Side-chain swaps in a nanobody against the UPF0102 protein NOR51B_33

The surface that this nanobody covers on NOR51B_33, a UPF0102 protein from Cellvibrionales, comprises one face of a helix, the edge of a strand and several nearby loops. All structures and binding effects described here come from computation, not measurement.

Target sequence: MRSEGNQWEIKAASFLRGHGLTIIVQNFTCPFGEIDLIGDDQGVIVFVEVRKRKRSRFGNAASSVGRAKQKKIIRSAAFYLQQHGAMADTHCRFDVIAYDVGADDPDTPKWLRSAFSANAMAHGYQTQ

Starting nanobody: QVQLQESGGGLVQPGGSLRLSCAASGSTFSNLNIGWYRQDPGKGRELVALIFSDGIIYYAGSVKGRFTISRDNAKNTVYLEMSSLKPEDTAVYYCNAALAASPDRFRFFWGQGTQVTVSS

Numbering is sequential along each chain, not by an antibody scheme. At the start, the binder's CDR2 meets target Pro31, Phe32 and Arg75. Its CDR3 lies against the target's helix at Ala78, Leu81 and Gln82 and makes backbone hydrogen bonds with the strand at Thr90 and Cys92. Each mutant is made from, and compared with, the incumbent, the best design so far.

(1) The combination of Ile56Phe and Tyr58Met in CDR2 with Phe106Tyr in CDR3 appears severely detrimental to predicted binding. The mutant has no reliable placement on the target. In the incumbent, Ile56 rests on target Arg75, Tyr58 on target Pro31 and Phe32, and Phe106 among target Ala78, Leu81, Cys92, Phe94 and Ala118. That nonpolar pocket may accommodate a hydroxyl poorly, although no swap is isolated.

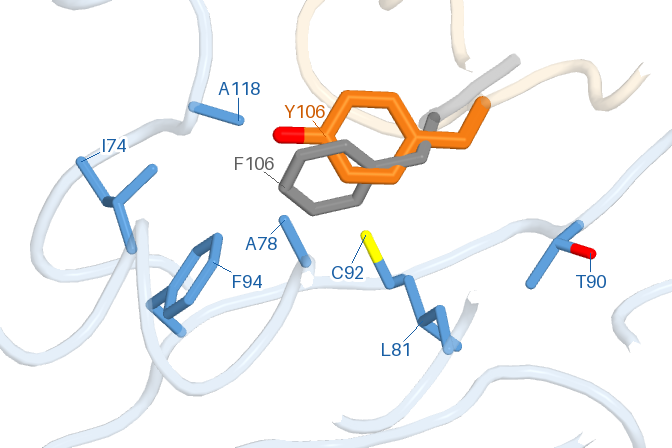
Phe106Tyr with target Ala78, Leu81, Cys92 and Phe94, showing the old side chain in gray, the new one in orange and target residues in blue. These views use one predicted model apiece and draw its polar contacts as dashes; only those that persist from model to model count as bonds in the text.

(2) If Phe52Tyr and Tyr58Ile in CDR2 and Asn96Arg in CDR3 were made, binding would be expected to suffer greatly. Again no dependable pose emerges. The original Phe52 lies against target Phe32 and Arg75, and Asn96 hydrogen-bonds to target Gln82. Losing the ring at 58, or crowding the helix with a long arginine, could be responsible.

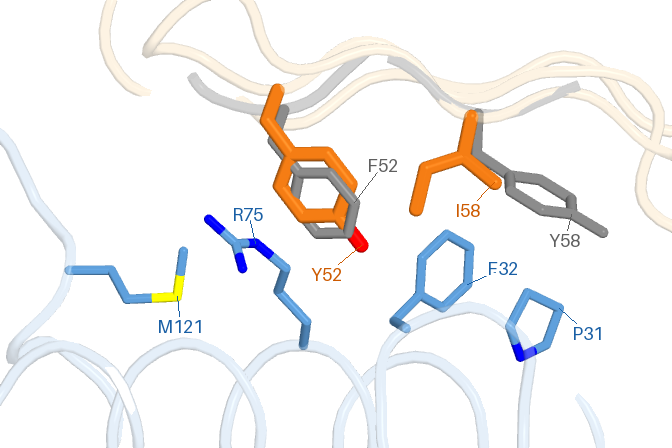
Phe52Tyr and Tyr58Ile near target Pro31, Phe32 and Arg75, with the mutant laid onto the earlier design's pose.

(3) The predicted outcome of Asn31Leu in CDR1 with Pro103Ile and Arg105Lys in CDR3 is essentially no change. Lysine preserves arginine's salt bridge to target Asp89 and its packing on His91. Leu31 gives up contacts with target Ala122 and His123, while Ile103 trades a backbone hydrogen bond to target Ala118 for packing on Ser117. These peripheral contacts seem dispensable, and the starting design remains the incumbent.

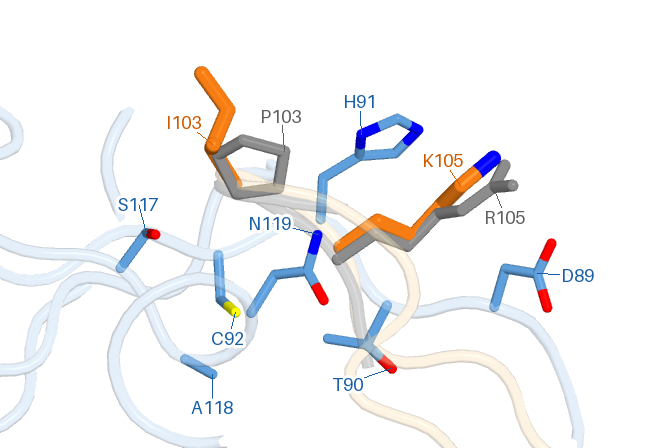
Arg105Lys and Pro103Ile with target Asp89, His91, Ser117 and Ala118.

(4) The CDR3 pair Asn96Phe and Phe108Tyr appears detrimental to modelled binding. Phe96 touches target Gln82 but cannot hydrogen-bond to it as asparagine does. Tyr108 stays on target Gln82 and Ala86 but loses phenylalanine's packing on Leu81 and its backbone bond to Ala88. The added hydroxyl may displace the ring.

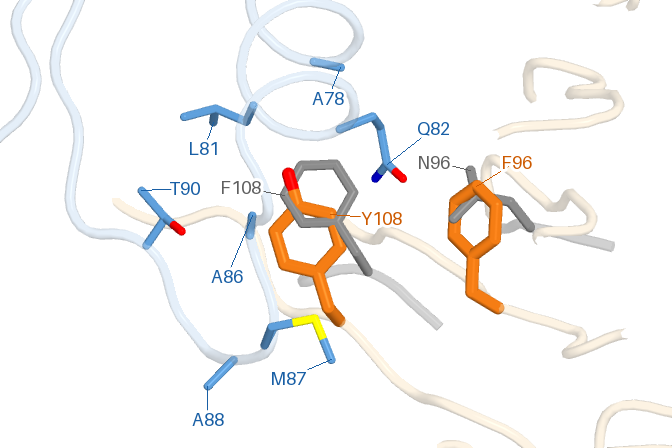
Phe108Tyr and Asn96Phe with target Leu81, Gln82, Ala86 and Ala88.

(5) If Phe52Tyr in CDR2 and Arg105Leu in CDR3 were made, predicted binding would be improved. Tyr52 keeps the ring contacts with target Phe32 and Arg75. Leu105 forfeits the salt bridge but lies along target Asp89, Thr90 and His91, and binder Leu50 gains packing on target Phe79 and Gln82. Nonpolar coverage of the strand may outweigh an exposed ion pair. Both swaps enter the incumbent, which suggests that Tyr52 alone does not explain mutant 2.

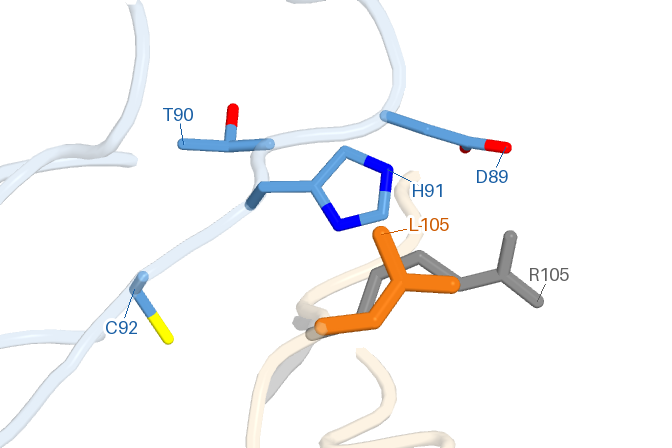
Arg105Leu with target Asp89, Thr90, His91 and Cys92.

(6) The computed outcome of Asp104Thr with Leu105Phe, both in CDR3, is a loss. Thr104 retains the backbone bond to target Cys92, and Phe105 touches the same residues as leucine. Binder Phe106, however, loses contact with target Phe94. Its neighbors may shift it in the pocket, but the contacts offer little further explanation.

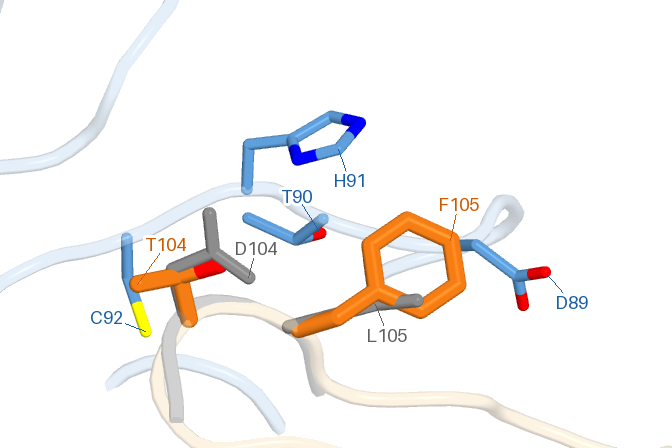
Leu105Phe and Asp104Thr with target Asp89, Thr90, His91 and Cys92.

(7) The CDR3 pair Ala100Met and Asp104Arg appears beneficial to predicted binding. Alanine touches target Ala118 and Asn119, whereas the longer methionine spans Ala118 and Cys92, plausibly filling nonpolar space. Arg104 keeps the backbone bond to target Cys92 and adds a hydrogen bond to Ser114. Binder Tyr37 gains target Met87, while Leu105 now rests only on target His91. Both swaps are carried forward, and the resulting model also shows binder Tyr52 hydrogen-bonded to target Gln82.

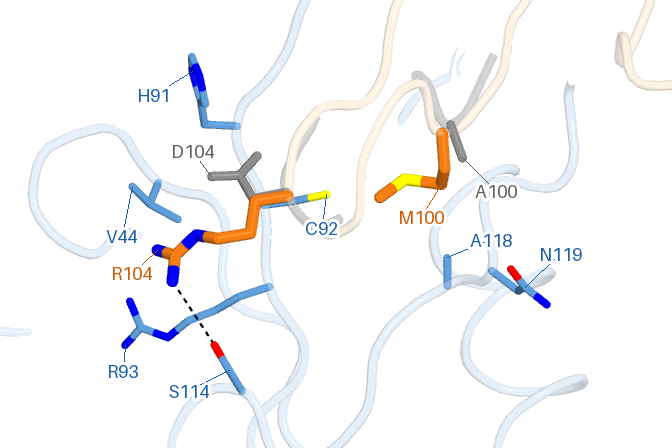
Ala100Met and Asp104Arg with target Cys92, Ser114, Ala118 and Asn119.

(8) If Tyr52Phe in CDR2 and Pro103Leu and Leu105Ile in CDR3 were made, binding would be expected to weaken. Phe52 keeps its packing but lacks the hydroxyl for bonding to target Gln82, a plausible cost. Leu103 settles on target Ser117, which proline only grazes, and Ile105 adds target Asp89 to His91, without making up the deficit.

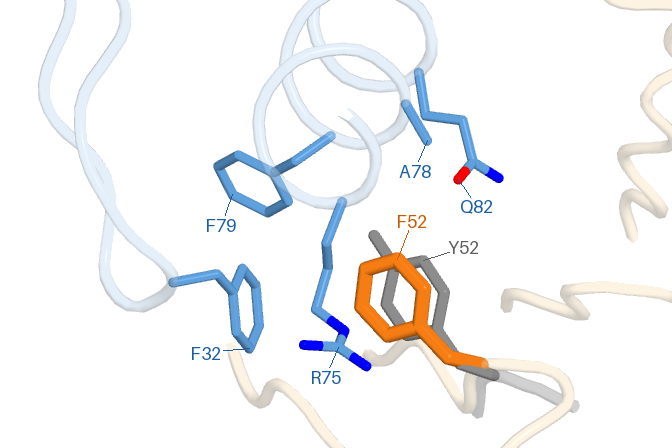
Tyr52Phe with target Phe32, Arg75, Phe79 and Gln82.

(9) The predicted outcome of Tyr52Asp in CDR2 with Leu99Ala in CDR3 is a loss. Asp52 forms a salt bridge with target Arg75 but gives up the hydrogen bond to Gln82. A small charged group is probably a poor substitute for a ring beside target Phe32. Position 99 has no stable target contact in either form, although it could affect loop shape.

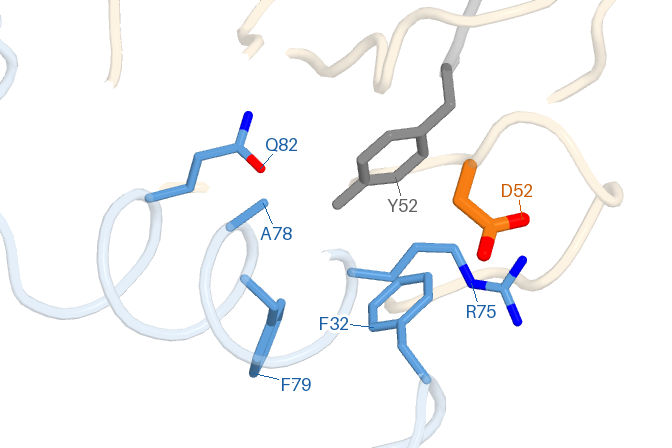
Tyr52Asp with target Phe32, Arg75 and Gln82.

(10) Asp54Val in CDR2 together with Phe108Thr in CDR3 appears detrimental to computed binding. Valine removes salt bridges to target Lys71 and Arg75. Thr108 keeps a hydrogen bond to target Asp89 but packs only on Ala86, where phenylalanine covers Leu81, Gln82, Met87 and Ala88. Either loss could account for the result.

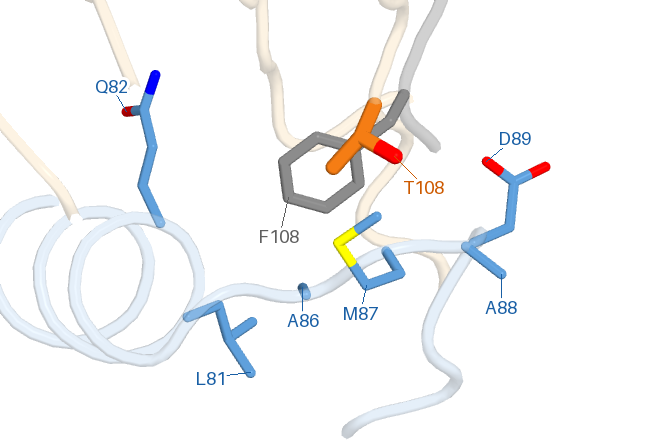
Phe108Thr with target Leu81, Gln82, Ala86, Met87 and Ala88.

(11) If Ser27Gly in CDR1 and Ala101Val and Phe108Ile in CDR3 were made, predicted binding would be compromised. Positions 27 and 101 have little or no target contact before or after. Ile108 only brushes the patch that phenylalanine covers, and binder Tyr37 loses target Met87. Hydrophobicity alone thus seems insufficient at 108 without the reach of a flat ring.

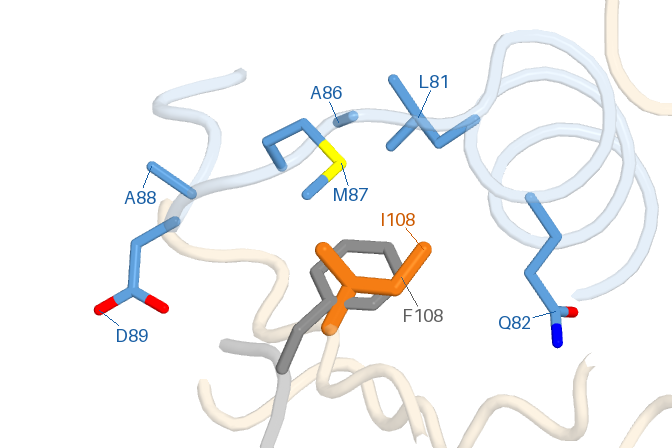
Phe108Ile with target Leu81, Gln82, Met87 and Ala88.

(12) The modelled outcome of Met100Ile, Pro103Gln and Phe108Arg, all in CDR3, is a large loss. Ile100 leaves target Cys92 for Ala78 and Phe94, and Gln103 finds no lasting contact. Arg108 hydrogen-bonds to target Thr90 and to the backbone of Leu81, Ala86 and Ala88, but gives up the ring's packing. These bonds may not repay the cost of removing water from a charged group.

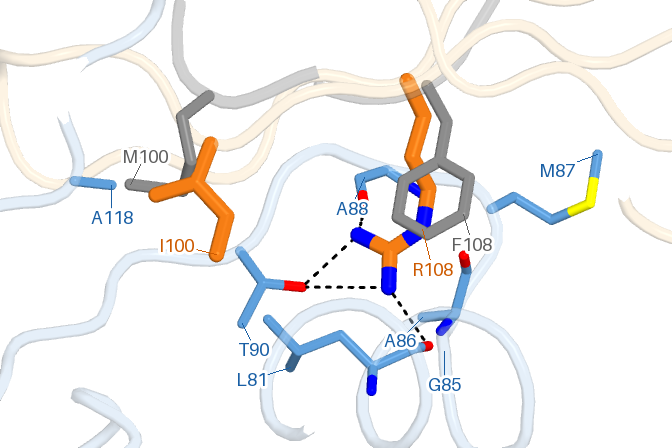
Phe108Arg and Met100Ile with target Leu81, Ala86, Ala88, Thr90 and Ala118.

(13) Ile34Met in CDR1, combined with Ser53Pro and Gly55Asp in CDR2, appears beneficial to predicted binding. None of these positions touches the target consistently before or after, and binder Phe108 even loses target Leu81, so the contacts do not explain the gain. Proline may stiffen CDR2, or methionine may alter internal packing. All three swaps join the incumbent.

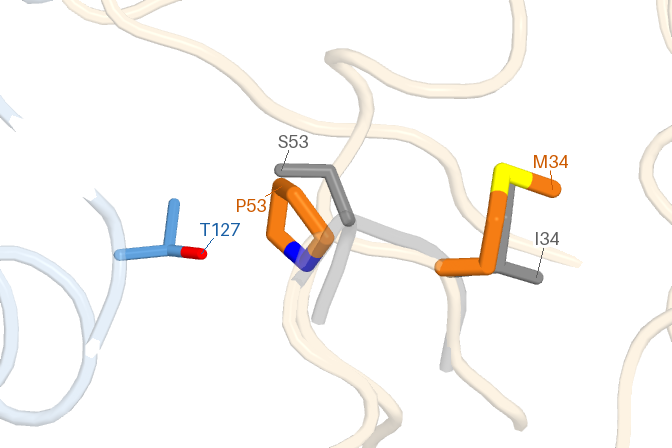
Ser53Pro and Ile34Met with target Thr127.

(14) If the CDR3 swaps Phe106Leu, Arg107Gly and Phe108Pro were made, binding would be expected to fall sharply. Leu106 retains neither the packing on target Ala78, Leu81 and Gln82 nor the backbone bond to Thr90. Gly107 loses the salt bridge to target Asp89, Pro108 merely skims target Met87 and Ala88, and the binder shifts position. This segment probably anchors the complex.

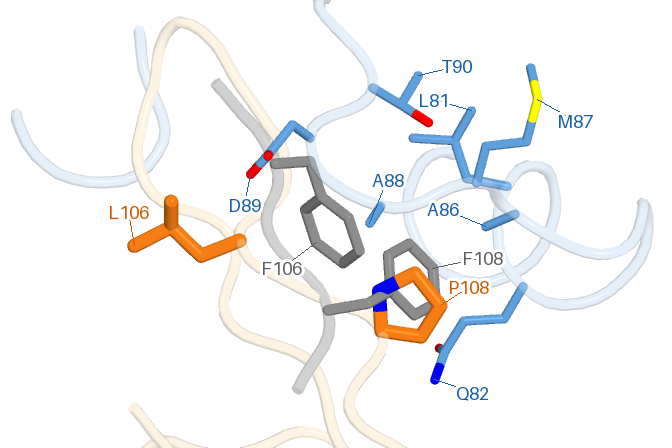
Phe106Leu and Phe108Pro with target Leu81, Gln82, Met87, Ala88 and Thr90.

(15) The predicted outcome of Ile56Trp in CDR2 with Leu105Asn in CDR3 is a large loss. Trp56 extends isoleucine's contact with target Phe32 to Pro31, and Asn105 replaces packing on target His91 with a hydrogen bond. The contacts do not explain so steep a decline, although excess bulk at 56 would also fit mutant 1.

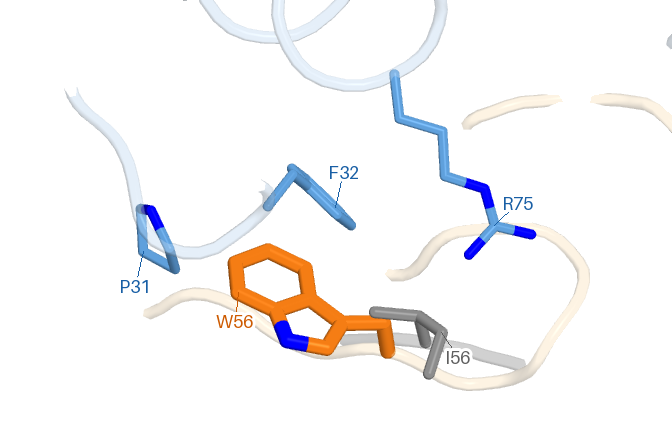
Ile56Trp with target Pro31, Phe32 and Arg75.

(16) The CDR2 pair Asp54Gly and Tyr58Pro appears inconsequential for modelled binding, and the incumbent stands. Gly54 abandons the salt bridge to target Arg75. Pro58 keeps tyrosine's contacts with target Phe32 and Phe79 and adds Pro31. Unless opposing effects cancel, neither the charge at 54 nor an aromatic at 58 is essential, which points toward Phe108Thr as the cost in mutant 10.

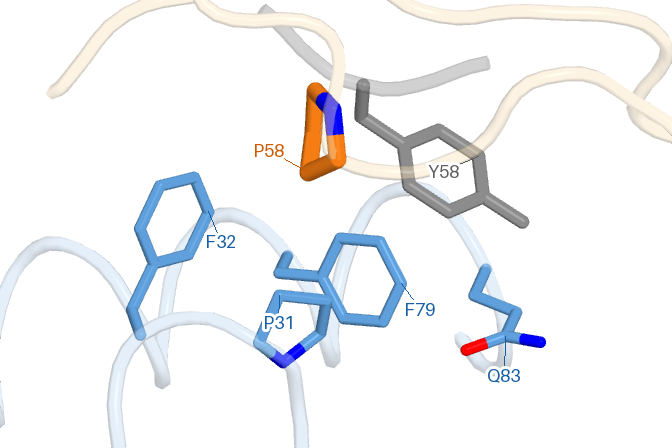
Tyr58Pro with target Pro31, Phe32 and Phe79.

(17) If Tyr52Phe in CDR2 and Met100Ala and Leu105Arg in CDR3 were made, predicted binding would be heavily compromised. All three restore starting residues. Phe52 loses the hydrogen bond to target Gln82, and Ala100 no longer reaches target Cys92. Arg105 recovers its salt bridge to target Asp89 while binder Arg107 loses its own, suggesting that the arginines compete. The result supports the earlier swaps as a group.

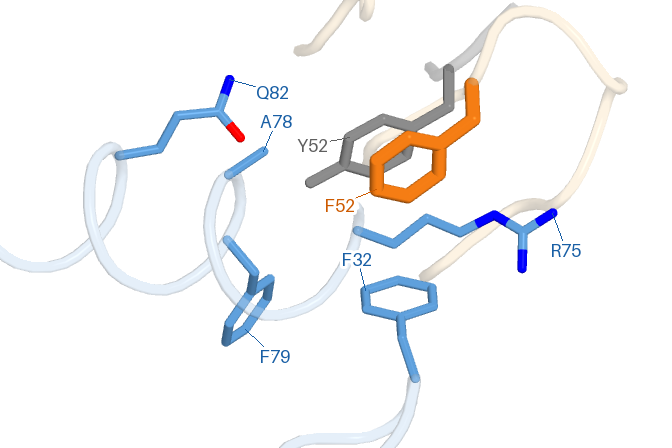
Tyr52Phe with target Phe32, Arg75, Ala78 and Gln82.

(18) The computed outcome of Arg104Ser with Arg107Gly, both in CDR3, is no appreciable change, and neither is adopted. Ser104 loses the hydrogen bond to target Ser114 but keeps the backbone bond to Cys92 and adds one to His91. Gly107 drops the salt bridge to target Asp89, while binder Leu105 and Phe108 gain packing. Both arginines seem replaceable, which implicates the phenylalanines in mutant 14 and hints that Met100 drives the gain in mutant 7.

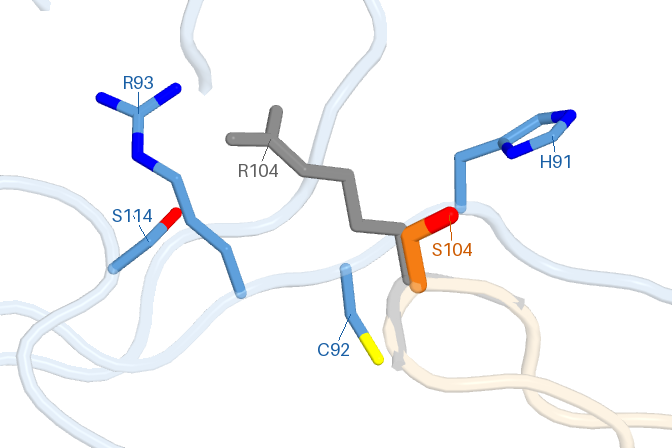
Arg104Ser with target His91, Cys92, Arg93 and Ser114.

The best design overall is mutant 13, which carries Ile34Met, Phe52Tyr, Ser53Pro, Gly55Asp, Ala100Met, Asp104Arg and Arg105Leu. It is predicted to bind far better than the starting nanobody, with a confidently modelled interface.

Final nanobody: QVQLQESGGGLVQPGGSLRLSCAASGSTFSNLNMGWYRQDPGKGRELVALIYPDDIIYYAGSVKGRFTISRDNAKNTVYLEMSSLKPEDTAVYYCNAALMASPRLFRFFWGQGTQVTVSS

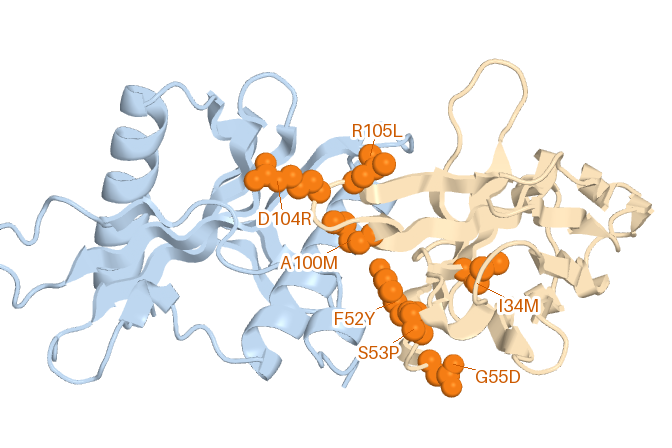
The whole final complex, with the target in pale blue, the binder in pale orange and the side chains that differ from the start as orange spheres.

The predictions favor a CDR3 that pairs its backbone with target Thr90 and Cys92 and sets Phe106 against the target's helix and Phe108 against its Met87 loop. They also favor methionine at binder position 100 to reach target Cys92 and Ala118, leucine at 105 over target His91, and tyrosine at 52 to cover target Phe32 and Arg75 while hydrogen-bonding to Gln82. Met34, Pro53 and Asp55 help as a set, for reasons that remain unclear. The charged side chains at binder positions 54, 104 and 107 seem optional. Because every mutant combines swaps, these assignments are inferences. The changes to avoid, on these predictions, are replacing either CDR3 phenylalanine, placing a bulky aromatic at 56, and trading nonpolar packing for additional polar bonds.